Scientist: The target is cyclic pyranopterin monophosphate synthase from Helicobacter pylori, and the design is a 64-residue minibinder.

Target: MPLTHLNEENQPKMVDIGDKETTERIALASGRISMNKEAYDAIINHGVKKGPVLQTAIIAGIMGAKKTSELIPMCHPIMLNGVDIDILEEKETHSFKLYARVKTQAKTGVEMEALMSVSIGLLTIYDMVKAIDKSMTISGVMLEHKSGGKSGDYNAKK

Starting design: GIKFDSVKEIEDFLEWLADQTEKNRHKYSEEELRLLASIPEQIRQEIARAKREGRTKVIVRPQV

A model of the two together, with the target as the first chain:
Amino acid sequence: MPLTHLNEENQPKMVDIGDKETTERIALASGRISMNKEAYDAIINHGVKKGPVLQTAIIAGIMGAKKTSELIPMCHPIMLNGVDIDILEEKETHSFKLYARVKTQAKTGVEMEALMSVSIGLLTIYDMVKAIDKSMTISGVMLEHKSGGKSGDYNAKK
Amino acid sequence: GIKFDSVKEIEDFLEWLADQTEKNRHKYSEEELRLLASIPEQIRQEIARAKREGRTKVIVRPQV
Repeated sequence: MPLTHLNEENQPKMVDIGDKETTERIALASGRISMNKEAYDAIINHGVKKGPVLQTAIIAGIMGAKKTSELIPMCHPIMLNGVDIDILEEKETHSFKLYARVKTQAKTGVEMEALMSVSIGLLTIYDMVKAIDKSMTISGVMLEHKSGGKSGDYNAKK
Repeated sequence: GIKFDSVKEIEDFLEWLADQTEKNRHKYSEEELRLLASIPEQIRQEIARAKREGRTKVIVRPQV
């Protein structure tokens, strides 16, 4: 008669799954694209032949967030409840700063979705104006804030 | 949010969006096509709201 408690293989699996709750998960990411004055002014004055740059970047970023698991191998598919992108115009430096806020109800966070959203939005700006400026720089892609996980909130240092 | 400062900007954007959606239809999922198709109605609703509120700027936050 086998003993029921002799080793790990024979014991009932004692898995504590109570640590992962379905909660509202929010992540905010940001990033910047910097360009020459000609490209910046073309965007601001609606003079880009490929189309409406900032509006297109927002749509692209929303769609990009939803495709994160297709591109990042360790990310699982997550249903997103919201993707909001805001763009700050930084006239002094001919730059646009994108913020992507992503939220869901899930057992895992959406920081990768927020980062992907910003990244695709920035790449869309790059693609649409590269004929005007071939030396644009994408920089400072980072997580600003996340909340809703068991380990508490994260906020980036200023 | 998607910002528009004039009716012409809105009209140009809607024309561009319809053209790009049709040219790239085969690359989009059904969910993406629904998002893209919903944007014109969301813009029309926001225009009506802005008129009632006396605003000249339209900001659309696409619903996912």

How does it sit?

Colleague: All structures and binding effects here are computed rather than measured. The binder's Ile2, Phe13, Trp16 and Ile39 cover a largely hydrophobic target patch running from Pro52 to Ile59. Its Gly1 bonds through the backbone to the target's Ile85 and Asp86, while its Glu31, Glu32 and Arg61 form salt bridges with the target's Lys66, Lys67 and Asp86, respectively.

Scientist: What does E9F/K57R do to binding?

Colleague: Predicted binding becomes much weaker. In the parent sequence, our best design so far, Glu9 on the first helix touches the target's His46 and hydrogen-bonds to its Gln55. The binder's Lys57, in a loop, has no lasting contact. The variant has no reliable pose, and this pair alone cannot show which substitution is responsible.

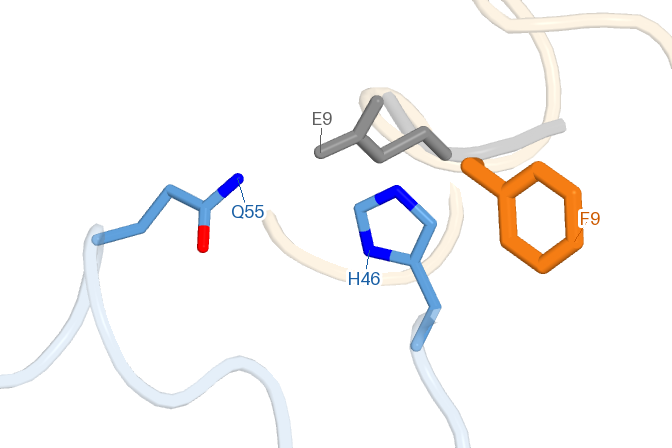
E9F overlaid on the parent's pose near target His46 and Gln55, with the old side chain gray, the new one orange and target residues blue. Each close-up shows one of several predicted models, with close polar atoms joined by dashes; the text goes by what most predictions agree on, which may be fewer bonds.

Scientist: Does E9F alone weaken the interaction?

Colleague: Yes, the modelled interaction weakens greatly. The phenylalanine lies against the target's His46, Pro52 and Gln55 but cannot make the hydrogen bond. The binder shifts, and its Val64 leaves the target's Asn81. A bulky ring apparently fits here only by disturbing the pose.

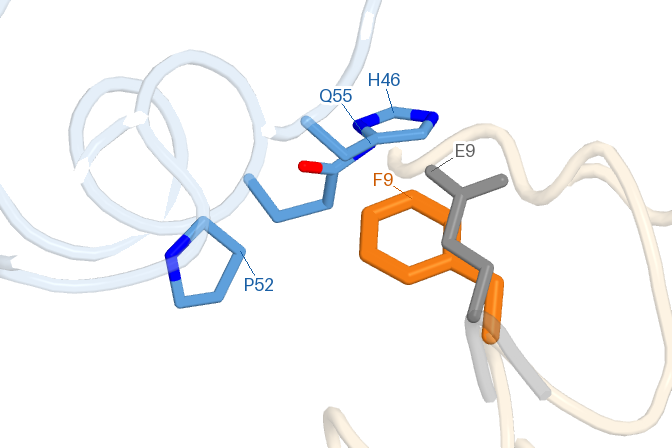
E9F with target His46, Pro52 and Gln55.

Scientist: Is E9F/T21I likely to hurt?

Colleague: Yes, it is predicted to hurt badly. The binder's Thr21, also on the first helix, has no persistent target contact, and no dependable pose emerges. E9F could account for the loss, and adding isoleucine does not rescue it.

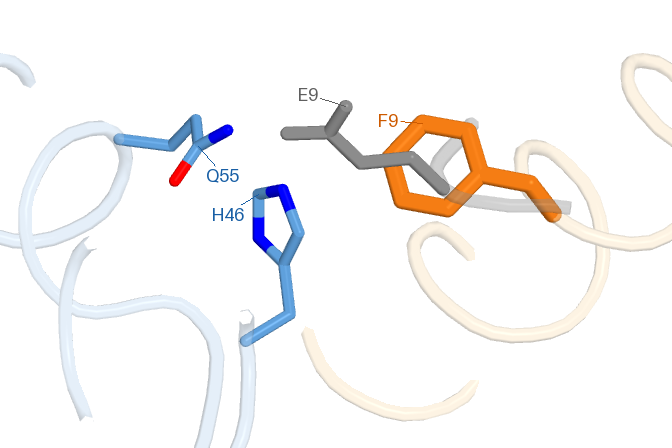
E9F overlaid on the parent's pose near target His46 and Gln55.

Scientist: What consequence does E9P have?

Colleague: Computed binding becomes weaker. Proline holds neither His46 nor Gln55 on the target. It also lacks a backbone amide hydrogen, so it may unsettle the binder's helix.

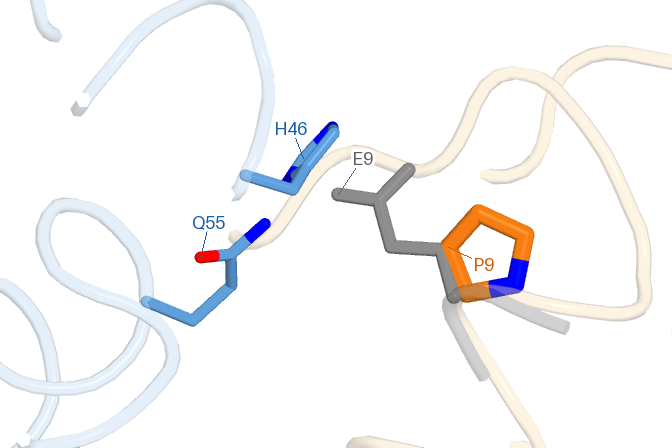
E9P with target His46 and Gln55.

Scientist: Does I2Y/E9H loosen the interaction?

Colleague: Yes, by a wide margin in the prediction. Ile2, on the binder's first strand, normally nestles against the target's Gln55, Ile58 and Ile59. Tyrosine may crowd that spot, and histidine puts another ring at position 9. With no trustworthy pose, their effects cannot be separated.

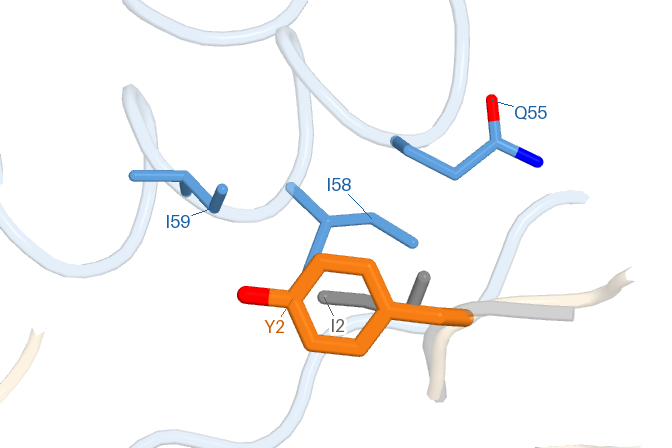
I2Y with target Gln55, Ile58 and Ile59.

Scientist: Would F13Y do any harm?

Colleague: Yes, it is expected to hurt binding. Phe13, on the binder's first helix, rests on the target's Pro52, Gln55 and Ile59, and tyrosine loses Ile59. The added hydroxyl probably suits this greasy surface poorly.

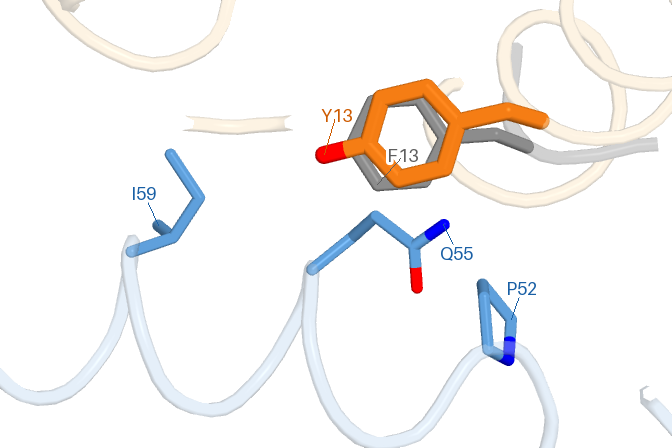
F13Y with target Pro52, Gln55 and Ile59.

Scientist: How does E9Q affect binding?

Colleague: Predicted binding is essentially unchanged. Glutamine still touches the target's His46 and now hydrogen-bonds to it instead of Gln55. This suggests that a flexible polar side chain is enough, without the charge. The parent sequence stays as it is.

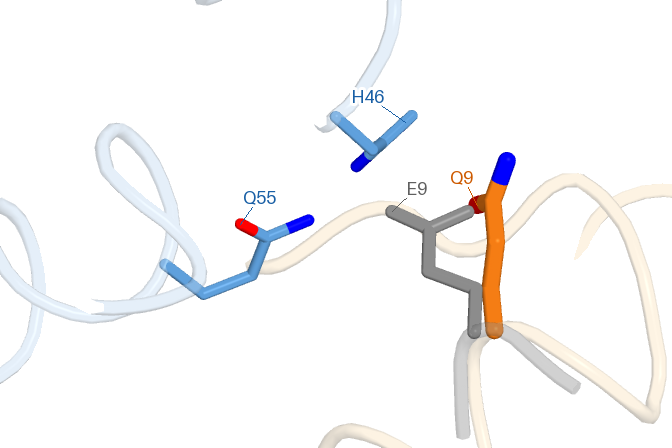
E9Q with target His46 and Gln55.

Scientist: Does W16N/E32D weaken the interaction?

Colleague: No, the modelled interaction is about the same. On the binder's first helix, asparagine keeps Trp16's hydrogen bond to the target's Lys50 backbone and its contact with Pro52, but gives up Gly51 and Thr56. On the second helix, aspartate preserves Glu32's contact with the target's Met63 and salt bridge to Lys67. The binder's Gly1 also gains a hydrogen bond to the target's Asp84. Gains and losses may cancel, and the pair is not kept.

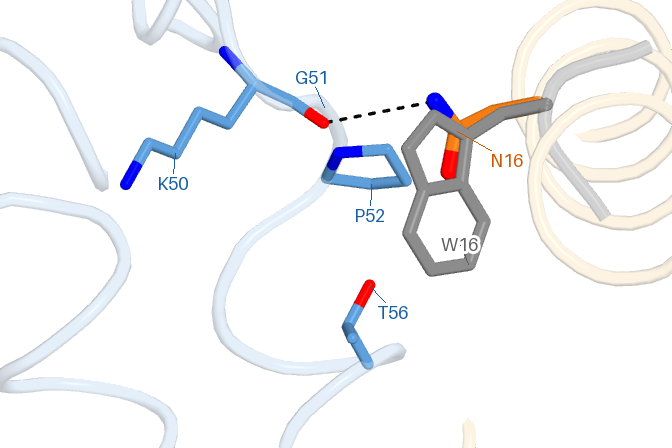
W16N with target Lys50, Gly51, Pro52 and Thr56.

Scientist: Is G1F/K3Y likely to hurt?

Colleague: Yes, severely, according to the prediction. The binder's Gly1 normally bonds to the target's strand at Ile85 and Asp86, and the backbone of its Lys3 bonds to the target's Gln55. The variant finds no convincing pose. Aromatic rings may obstruct this close approach, though neither substitution can be singled out.

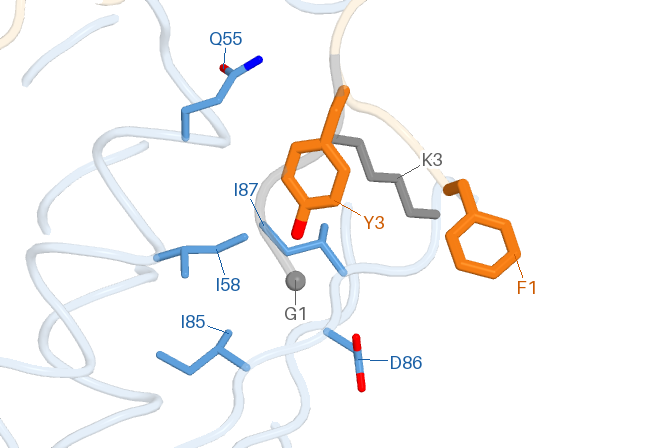
G1F and K3Y overlaid on the parent's pose near target Gln55, Ile58, Ile85, Asp86 and Ile87.

Scientist: What does G1K do?

Colleague: Computed binding becomes far weaker. Lysine keeps the backbone bond to the target's Ile85 but loses the one to Asp86. The binder's Lys3 bond to Gln55, Arg61 bridge to Asp86 and Val64 contact with Asn81 go too. Its Leu35 and Leu36 now reach the target's Met63, without making up the loss. Glycine's tiny size probably lets both ends of the binder settle together.

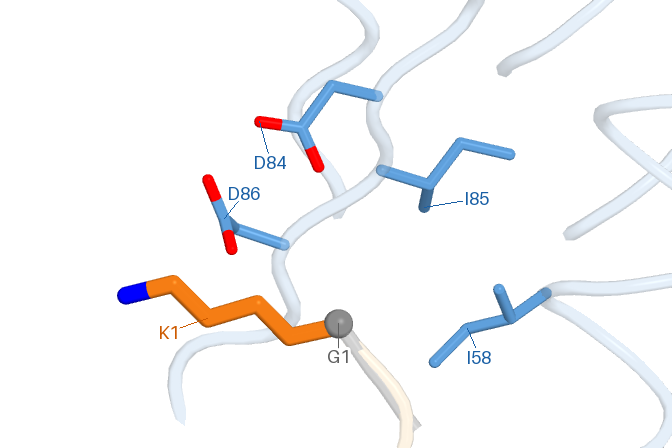
G1K with target Ile58, Asp84, Ile85 and Asp86.

Scientist: Does E9Y weaken the interaction?

Colleague: Yes, it weakens in the model. Tyrosine touches and hydrogen-bonds to the target's His46 and Gln55, so the contacts do not explain the drop. Its hydroxyl may be why it fares less badly than phenylalanine, while its bulk remains a burden.

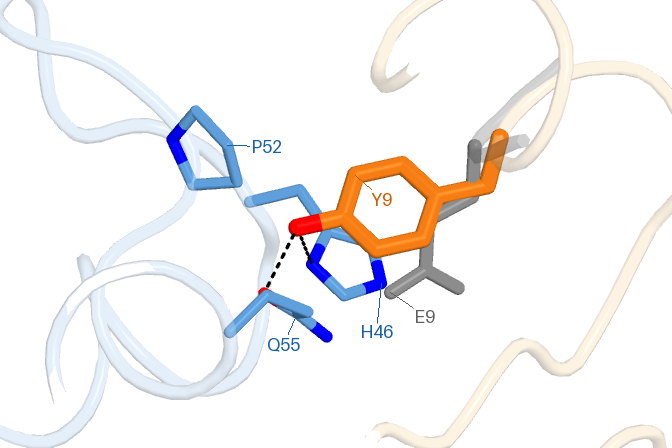
E9Y with target His46, Pro52 and Gln55.

Scientist: Would E31L/I39V harm binding?

Colleague: Yes, the prediction says it hurts. Both sit on the binder's second helix. Leucine cannot form Glu31's salt bridge with the target's Lys66, and the shorter valine loses Ile39's hold on the target's Ile59. The binder's Val64 also slips off Asn81. Either substitution could be to blame.

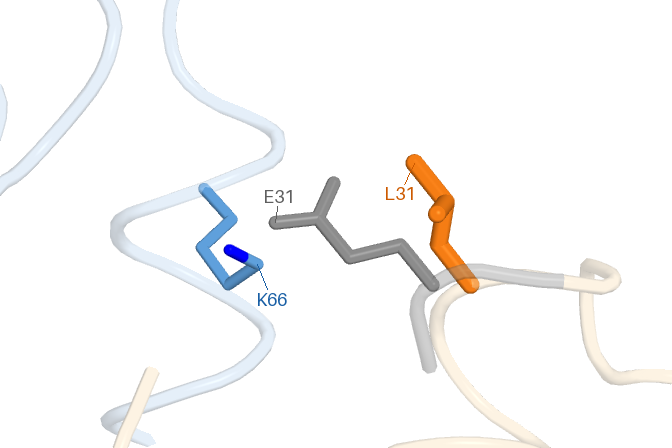
E31L with target Lys66.

Scientist: What is the effect of Y28F?

Colleague: Hardly any is predicted. Either ring in this binder loop leans on the target's Met63, so the hydroxyl seems dispensable. The parent sequence keeps tyrosine.

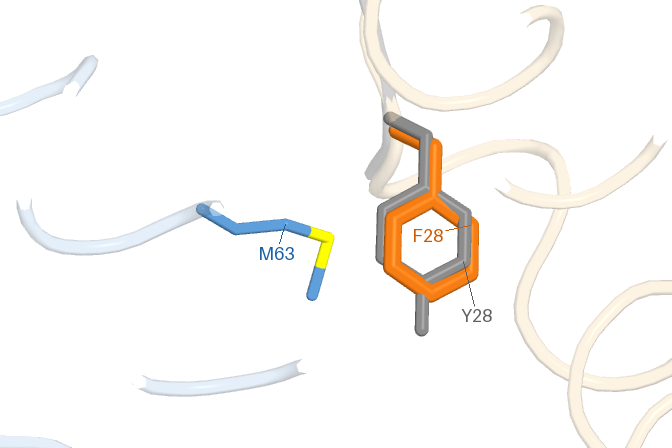
Y28F with target Met63.

Scientist: Does W16Q loosen the interaction?

Colleague: Yes, modelled binding weakens. Glutamine retains the target's Lys50 backbone bond and Pro52 contact but loses Gly51 and Thr56. Tryptophan's broad face may help, yet asparagine loses the same contacts at no net cost alongside E32D. Contacts at this position alone do not explain the difference.

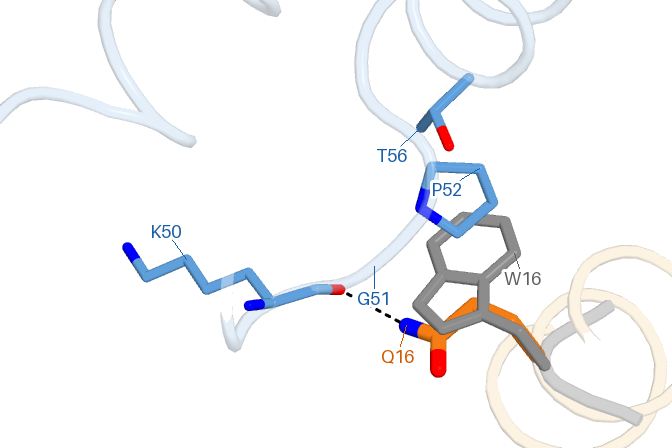
W16Q with target Lys50, Gly51, Pro52 and Thr56.

Scientist: Is P40A/E53L likely to hurt?

Colleague: No, it is expected to help. Both positions lie on the binder's second helix, with no steady target contact before or after. Elsewhere, the binder's Leu17 gains the target's Ile59, and its Leu35 gains Lys66. Its Glu9 stops resting on His46, Glu31 loses the bridge to Lys66, and Pro62 leaves Ile62. Replacing proline may regularize the helix, but neither substitution is isolated. Both carry forward into the new parent sequence.

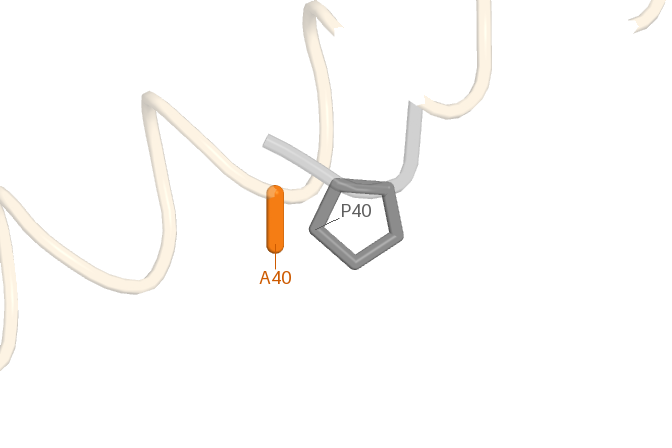
P40A, with no target residue close enough to be drawn.

Scientist: What does I10A do on that background?

Colleague: Predicted binding becomes stronger. Neither isoleucine nor alanine at this first-helix position holds the target. The binder's Leu35 now reaches the target's Ile62, and its Pro62 returns there, while its Glu9 loses the hydrogen bond to Gln55. A smaller, helix-friendly side chain may let the binder settle more snugly. This substitution is kept too.

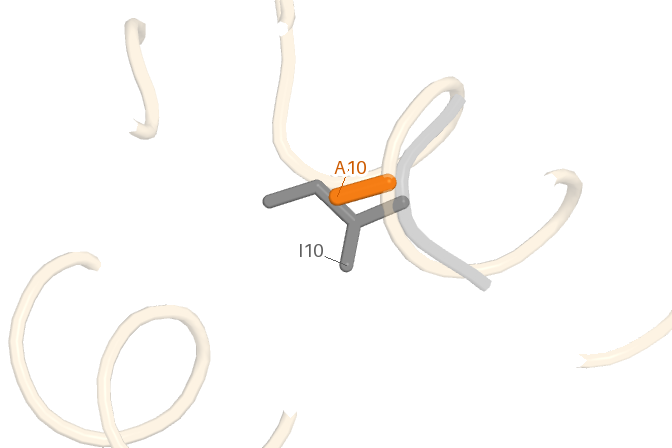
I10A, with no target residue close enough to be drawn.

Scientist: Which design is best overall?

Colleague: The one carrying I10A/P40A/E53L, which is predicted to bind far better than the start, with a confidently modelled interface.

Final design: GIKFDSVKEAEDFLEWLADQTEKNRHKYSEEELRLLASIAEQIRQEIARAKRLGRTKVIVRPQV

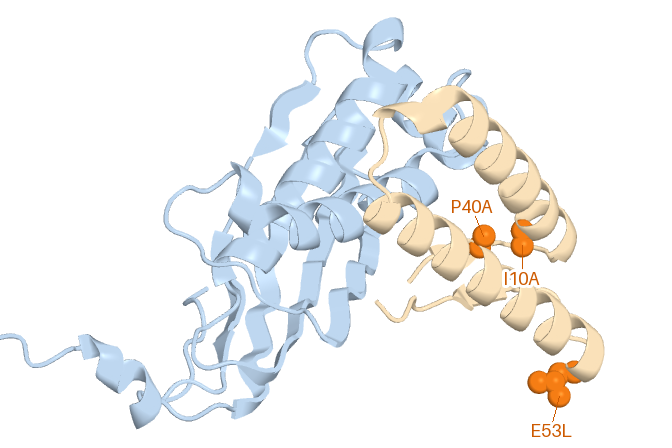
The final complex, with the target pale blue, the binder pale orange and the side chains that differ from the start as orange spheres.

Scientist: So what does this target want from a binder?

Colleague: The predictions favor hydrophobic cover from the target's Pro52 to Met63. In the final binder, Ile2, Phe13, Leu17 and Ile39 converge on the target's Ile59, Trp16 covers Pro52 and Thr56, and Leu35 and Pro62 meet Ile62. Either tyrosine or phenylalanine at binder position 28 serves against Met63.

Around that core, they favor glycine at binder position 1 beside the target's strand, acidic side chains at 31 and 32 facing the target's Lys66 and Lys67, and arginine at 61 facing its Asp84 and Asp86. Several of these are supported by the modelled structure rather than by single substitutions. Glutamate or glutamine suits binder position 9, although it ends up without a steady contact.

They disfavor rings or proline at binder position 9, lysine at 1, a hydroxyl on Phe13 and glutamine at 16. The predicted gains come from positions that do not touch the target, which suggests keeping the contact residues and adjusting the helices that present them.